# Substitutions in a nanobody against a chemokine-like protein

The target is a chemokine interleukin-8-like domain-containing protein from Percomorphaceae.

Target sequence: MSLKILSIALLLLSSCCHSSARPGSKSPCCAVVTSVDMSPEVVGQTYSEQAARGPCVKAIIFNTEFGALCADPDARWVKDLTAKMMKV

Starting nanobody (both chains are numbered sequentially, with no antibody scheme): EVQLVESGGGVVQPGGSLRLSCAASGSIPSNRLEAWYRQAPGKQRELVALITSSGYIGSADSVKGRFTISRVNAKDTVYLQMNSLRPEDTALYYCYMTEKLGDDTTDYWGQGTLVTVSS

A model of the two together, with the target as the first chain:
Amino acid sequence: MSLKILSIALLLLSSCCHSSARPGSKSPCCAVVTSVDMSPEVVGQTYSEQAARGPCVKAIIFNTEFGALCADPDARWVKDLTAKMMKV
Amino acid sequence: EVQLVESGGGVVQPGGSLRLSCAASGSIPSNRLEAWYRQAPGKQRELVALITSSGYIGSADSVKGRFTISRVNAKDTVYLQMNSLRPEDTALYYCYMTEKLGDDTTDYWGQGTLVTVSS
């Protein structure tokens, strides 16, 4: 394989990783969760659950103005907030 | 388009302080979330602190009372004041911004600034 082809492959690898590295974001599933309290930014009255499977981790998924939030089910604020919301 | 440039990283002894800066340039949206993430060697990138355009501030439990995020809109700059630094705070710190474009979001990342806490 020529050095030019290897260089292009390395550039493609570096550019395709940055958007999926954000903890707390959903894409296409929650691969990482956050325990940072986001309760004031959660919108709507529903949440969903994600079971652990493959690269996807156990998560509570809230809606926010800035997209879906992958929240740690064990965080206290998450337990408190879901007690007031409807699971879908 | 938004570009983010971090500065202020360095080597500091335990108990020391550093202030990180994240300068934003380009078409900065009024409705946005800004944050600092960090990644230590062999670990996943984690959210450290965030500030929203409405002024809400959240931070990880591991840094509460020690790290403070702030924003100066006139400078388009977000800061992370880090006090009482510990060896476990050693990481590459990334500035982050997301904007809402209708129903979609766009993520912007800085290049990272290295913080090393060692005795």

All structures and outcomes here are computed by a structure prediction model, not measured, and real binding may differ.

## Y56W and D107G

The binder's Y56, in CDR2, hydrogen-bonds to the backbone of target D37 and rests against P40 and E41. D107, in CDR3, has no steady contact. Does this variant weaken or strengthen the predicted association?

It weakens it greatly, leaving no reliable pose, so the starting sequence remains the working design. Tryptophan is bulkier and lacks tyrosine's hydroxyl, while glycine may loosen CDR3; either could be responsible.

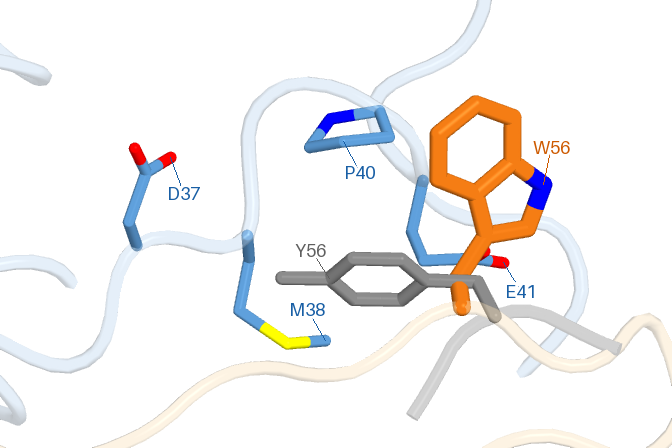
Y56W beside target D37, M38, P40 and E41, with the old side chain gray, the new one orange and the target's residues blue. These views use one predicted model apiece and draw its polar contacts as dashes; the text goes by what most predictions agree on, which may be fewer bonds.

## T52K and K100Y

T52 in CDR2 sits against target E41, and K100 in CDR3 against target E65. Do the substitutions leave predicted binding intact?

No, they impair it severely, and the model cannot place the binder with confidence. Lysine may be too long for threonine's spot despite the nearby acid, and K100Y removes a positive charge beside E65.

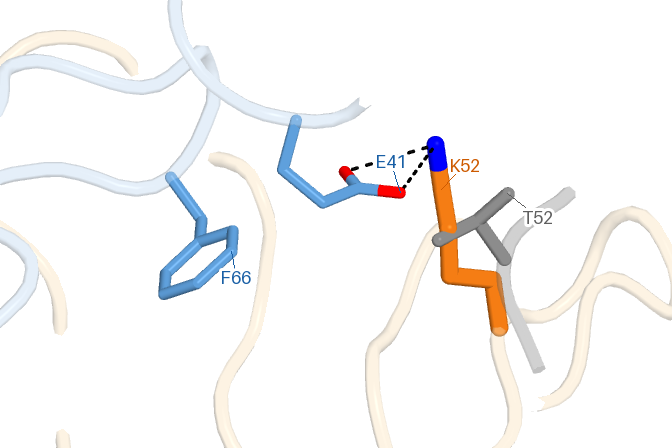
T52K with target E41 and F66.

## S59Y and T105L

S59 in CDR2 only grazes target V36, and T105 in CDR3 just reaches target F66 and G67. Does enlarging both help or hurt?

It helps predicted binding, and this variant becomes the working design. The pose shifts and L105 settles against F66, a natural partner for leucine, while Y59 stays peripheral. The binder's Q44 and L50 gain contacts with target V32 and V36 respectively, and K100 hydrogen-bonds to the E65 backbone. Better nonpolar packing is a plausible reason, though neither substitution is tested alone.

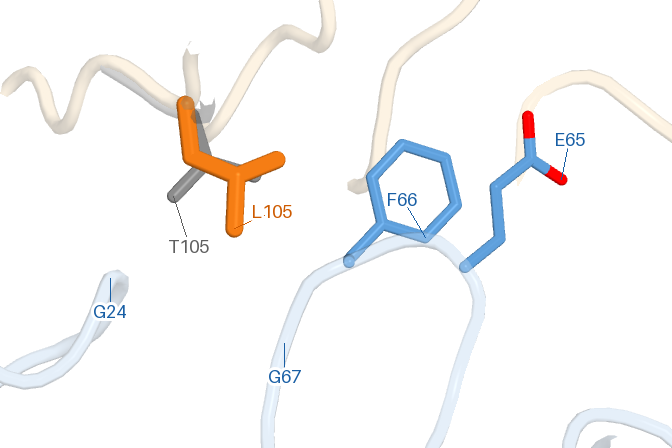
T105L near target E65, F66 and G67, with the old binder laid onto the new pose.

## R32P and Y59R

R32 in CDR1 brushes target F66, and Y59 lightly touches target V36 and D37. How does this pair look for binding?

Poor: predicted binding deteriorates sharply, with no credible pose. Such light contacts explain little, but proline could distort CDR1, and arginine may be a poor neighbor for V36.

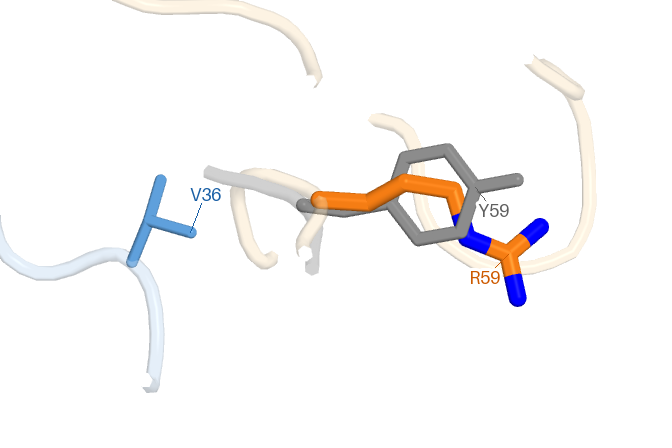
Y59R with target V36.

## Y56T and T98Y

Y56 holds the target's D37 backbone and lies against D37, P40 and E41. T98, in CDR3, meets target F66. Is the association expected to weaken or strengthen?

It weakens drastically, and no dependable pose emerges. Threonine probably cannot span the surface that Y56 covers, and a ring at binder position 98 may crowd F66.

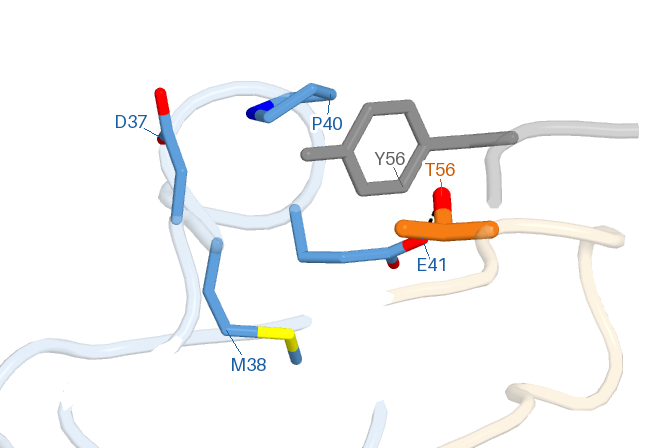
Y56T with target D37, M38, P40 and E41.

## Y56F and T98F

Here phenylalanine replaces both Y56, on the target's D37–E41 stretch, and T98, beside target F66. Does modelled binding survive?

No, it suffers badly, again without a trustworthy pose. F56 keeps the ring but has no hydroxyl to offer D37. Both aromatics tried at binder position 98 accompany a collapse, which suggests limited room, although each comes with a change to Y56.

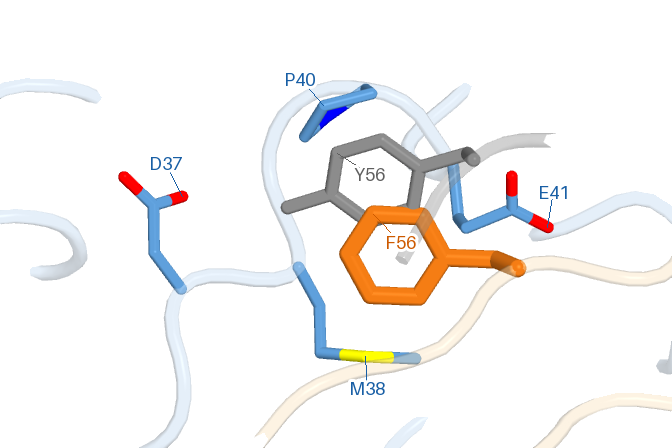
Y56F with target D37, M38, P40 and E41.

## S54R and Y56F

S54 in CDR2 barely reaches target E41, close to where Y56 bonds to the target's D37 backbone. Does this combination help or hurt?

It hurts in the prediction. In a shifted pose, F56 lies on M38, P40 and E41 without the hydrogen bond, and R54 merely skims E65. The binder's Y37 picks up target P23, but L50 loses V36 and T52 loses E41. The missing hydroxyl may let CDR2 slip.

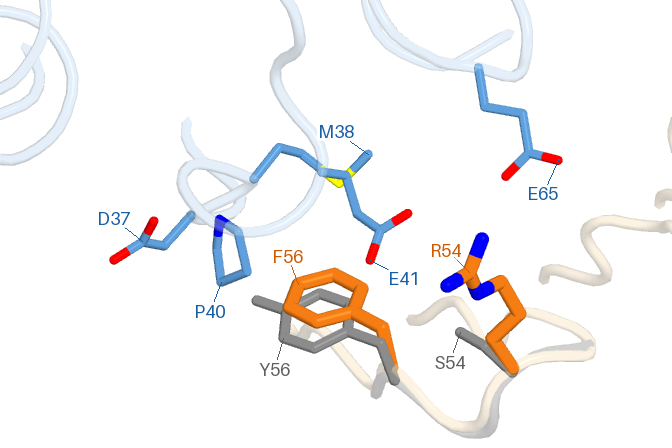
Y56F and S54R with target D37, M38, P40, E41 and E65, the old binder laid onto the new pose.

## Y59W and L105I

Y59 sits at the fringe of target V36 and D37, and L105 leans on target F66. How do these conservative substitutions look?

Unfavorable, as predicted binding declines. Both new residues keep the same partners, but the pose moves, costing L50 its contact with V36 and K100 its bond to the E65 backbone. Even modest changes of shape seem able to disturb contacts elsewhere.

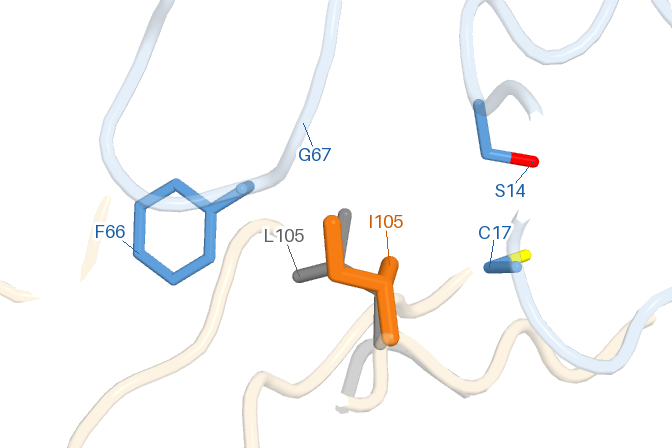
L105I with target S14, C17, F66 and G67, the old binder laid onto the new pose.

## T98V and K100H

T98 touches target F66, while K100 lies along E65 and F66 and bonds to the E65 backbone. Does the variant weaken or strengthen the modelled association?

It weakens it. The binder adopts a different pose, with V98 lacking a steady partner and H100 contacting target G67 and A68, bonding to the latter's backbone. Histidine is shorter than lysine and mostly neutral, so it probably holds the acidic E65 site less well.

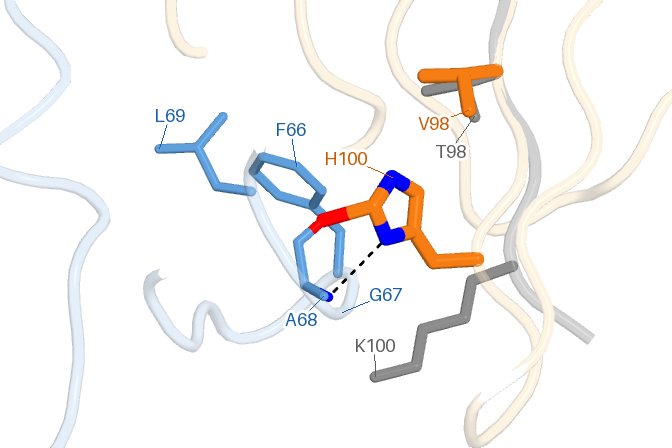
K100H and T98V with target F66, G67, A68 and L69, the old binder laid onto the new pose.

## N31R and Y56S

N31 in CDR1 hydrogen-bonds to target E65 and touches F66. Y56 covers target D37, P40 and E41. Is predicted binding left intact?

No, it is impaired, despite several new contacts. R31 forms a salt bridge with E65, S56 and T52 hydrogen-bond to E41, and the shifted binder reaches target R22 and P23. These apparently fail to make up for losing the ring on P40, the bond to D37 and N31's contact with F66.

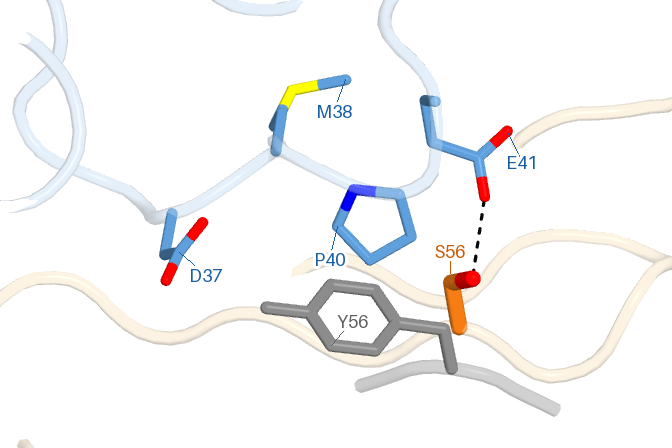
Y56S with target D37, M38, P40 and E41.

## T98V and D107Y

T98 rests on target F66, and D107 only brushes target R22 and P23. Do these CDR3 substitutions help or hurt?

They help, according to the model, and both enter the working design. V98 stays on F66, Y107 has no steady contact, and a shift lets framework Y37 hydrogen-bond to the backbone of target L12. Valine is threonine's size but nonpolar, which may suit F66 provided K100 is retained. The contacts do not reveal what Y107 contributes.

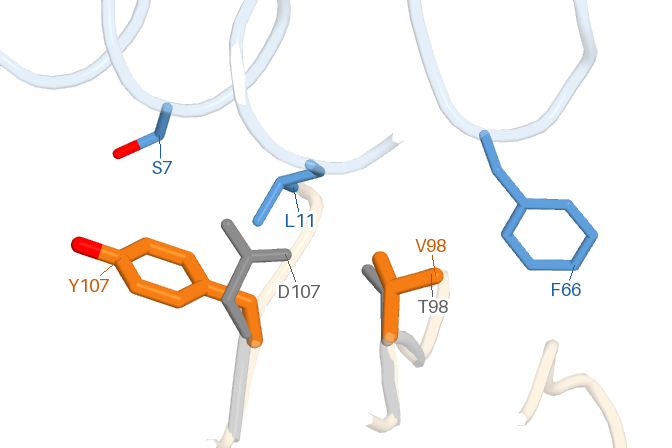
D107Y and T98V with target S7, L11 and F66, the old binder laid onto the new pose.

## L50R and Y59F

L50 in CDR2 nestles against target V36 and M38, while Y59 skims target S35 to D37. What is the outlook for binding?

Poor: the prediction is far worse and yields no convincing pose. Pushing a charged arginine into a nonpolar patch seems a likelier cause than removing a peripheral hydroxyl.

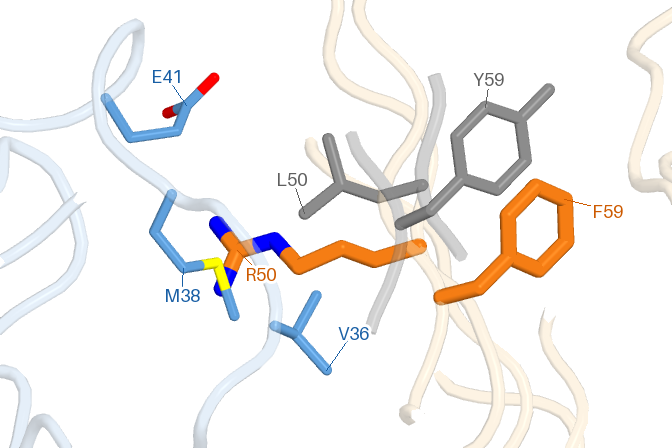
L50R and Y59F with target V36, M38 and E41.

## Y96I and D104E

In CDR3, Y96 grazes target L12 and D104 has no regular partner. Does the computed association grow weaker or stronger?

Weaker. Neither new residue makes a steady contact, and the binder's Y37 loses its bond to L12 as the pose shifts. Y96 may support the binder's position indirectly, but its slight contact offers little explanation.

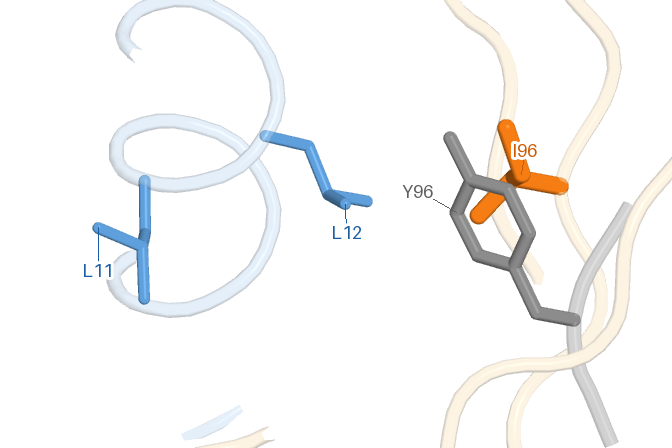
Y96I with target L11 and L12.

## T52S and Y96R

T52 lies against target E41, and Y96 at the edge of target L12. Do these substitutions preserve predicted binding?

No, it falls steeply, with no reliable placement. Serine gives up a methyl group that may aid packing, and arginine brings charge toward a leucine-rich stretch of the target.

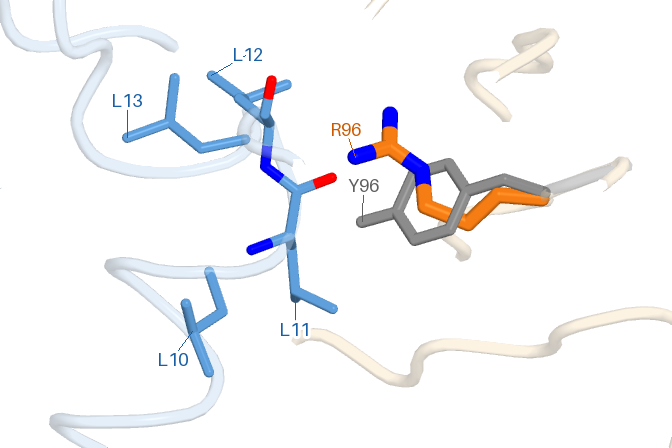
Y96R with target L10 to L13, the variant laid onto the earlier design's pose.

## Y56L and L105Y

Y56 bonds to the target's D37 backbone and contacts P40 and E41, while L105 sits on target F66. Does trading their side chains help or hurt?

It hurts predicted binding heavily, and the model settles on no pose. Leucine cannot supply the hydrogen bond, and tyrosine may be too large for leucine's place beside F66.

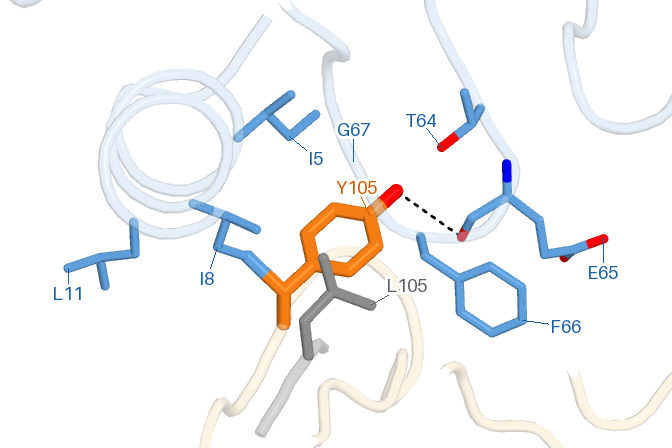
L105Y with nearby target residues, including T64, E65, F66 and G67.

## S54L and G58D

Two small CDR2 residues change: S54, just touching target E41, and G58, just touching target V36 and D37. How does the variant look?

Poor, with much worse predicted binding and an uncertain pose. Aspartate adds bulk and negative charge near D37, and leucine offers nothing to E41's charge. Either mismatch could matter.

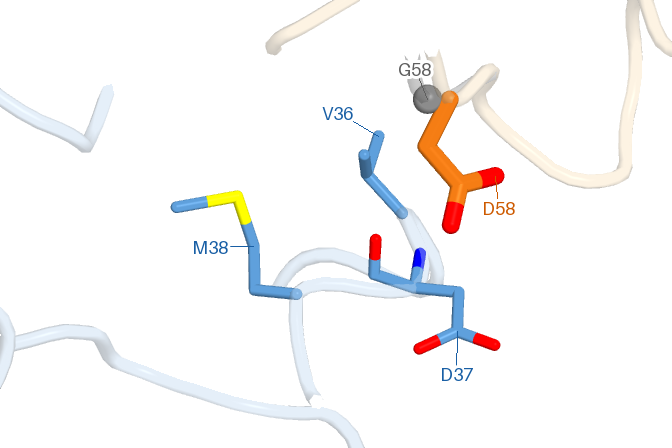
G58D with target V36, D37 and M38, the variant laid onto the earlier design's pose.

## N31I and S54R

N31 hydrogen-bonds to target E65 and contacts F66, whereas S54 hardly meets target E41. Is the association predicted to weaken or strengthen?

It strengthens, making this the working design. R54 forms a salt bridge with E41 and a hydrogen bond to the P40 backbone. I31 has no steady contact, but in the shifted pose the binder's R32 pairs with E65, and T52 bonds to E41 and touches F66. The binder gives up Y37's bond to L12, L50's contact with V36 and K100's packing on E65.

Matching both glutamates with arginines probably outweighs those losses. S54R made no such bridge alongside Y56F, so its value appears to depend on context.

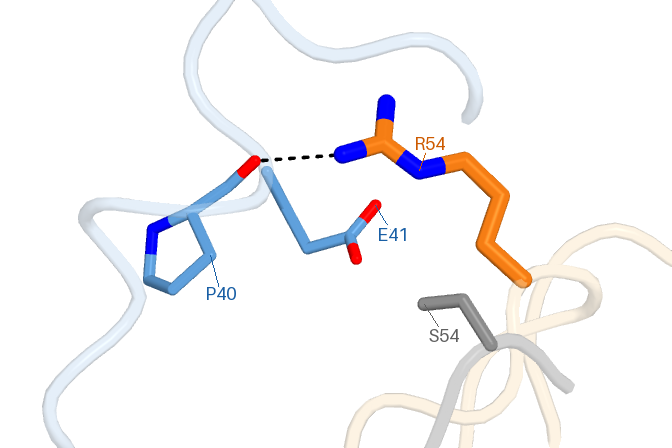
S54R with target P40 and E41.

## R32K and Y56F

R32 makes a salt bridge with target E65, and Y56 bonds to the target's D37 backbone while covering D37, P40 and E41. Do these close analogues leave modelled binding intact?

No, they impair it. K32 only grazes E65 and F66, and F56 lies on M38, P40 and E41 without the hydrogen bond. Arginine's reach and tyrosine's hydroxyl may both matter.

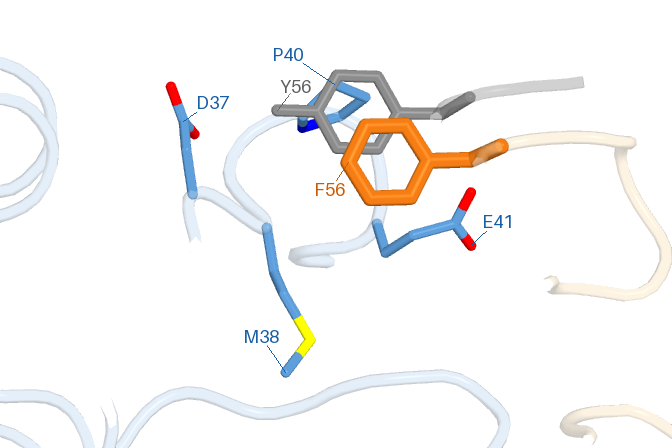
Y56F with target D37, M38, P40 and E41.

## What this target wants from a binder

The best design carries N31I, S54R, S59Y, T98V, T105L and D107Y. Its predicted binding is far better than the starting nanobody's, though the modelled interface is only moderately confident.

Final sequence: EVQLVESGGGVVQPGGSLRLSCAASGSIPSIRLEAWYRQAPGKQRELVALITSRGYIGYADSVKGRFTISRVNAKDTVYLQMNSLRPEDTALYYCYMVEKLGDDLTYYWGQGTLVTVSS

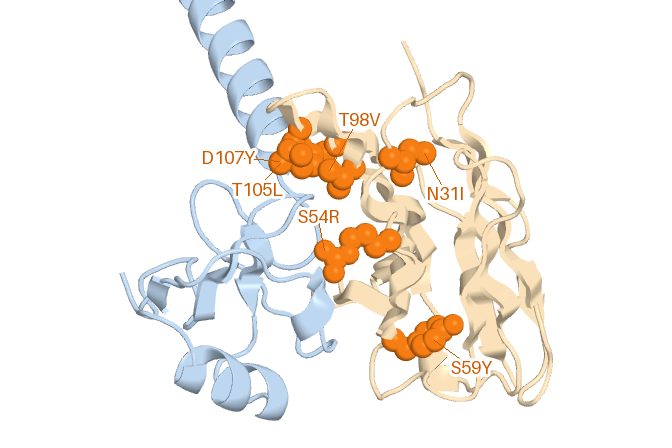
The whole final complex, with the target pale blue, the binder pale orange and the side chains that differ from the start as orange spheres.

The predictions favor positive side chains at the target's two glutamates: binder R54 at E41, backed by a hydrogen bond from T52, and binder R32 and K100 at E65. Around target F66 they favor aliphatic residues, namely L33, V98 and L105. The target's V32–M38 loop meets the binder's Q44, L47 and L50, with the leucines covering T34, V36 and M38.

They also favor tyrosine at binder position 56, where it combines ring packing on target P40 and E41 with a bond to the D37 backbone. Every variant that replaces it fares worse.

Since substitutions always come in pairs, individual effects remain inferences. With that caveat, the predictions argue against aromatics at binder positions 98 and 105, charge at 50, an acid at 58, proline at 32, and replacing T52, Y96 or K100.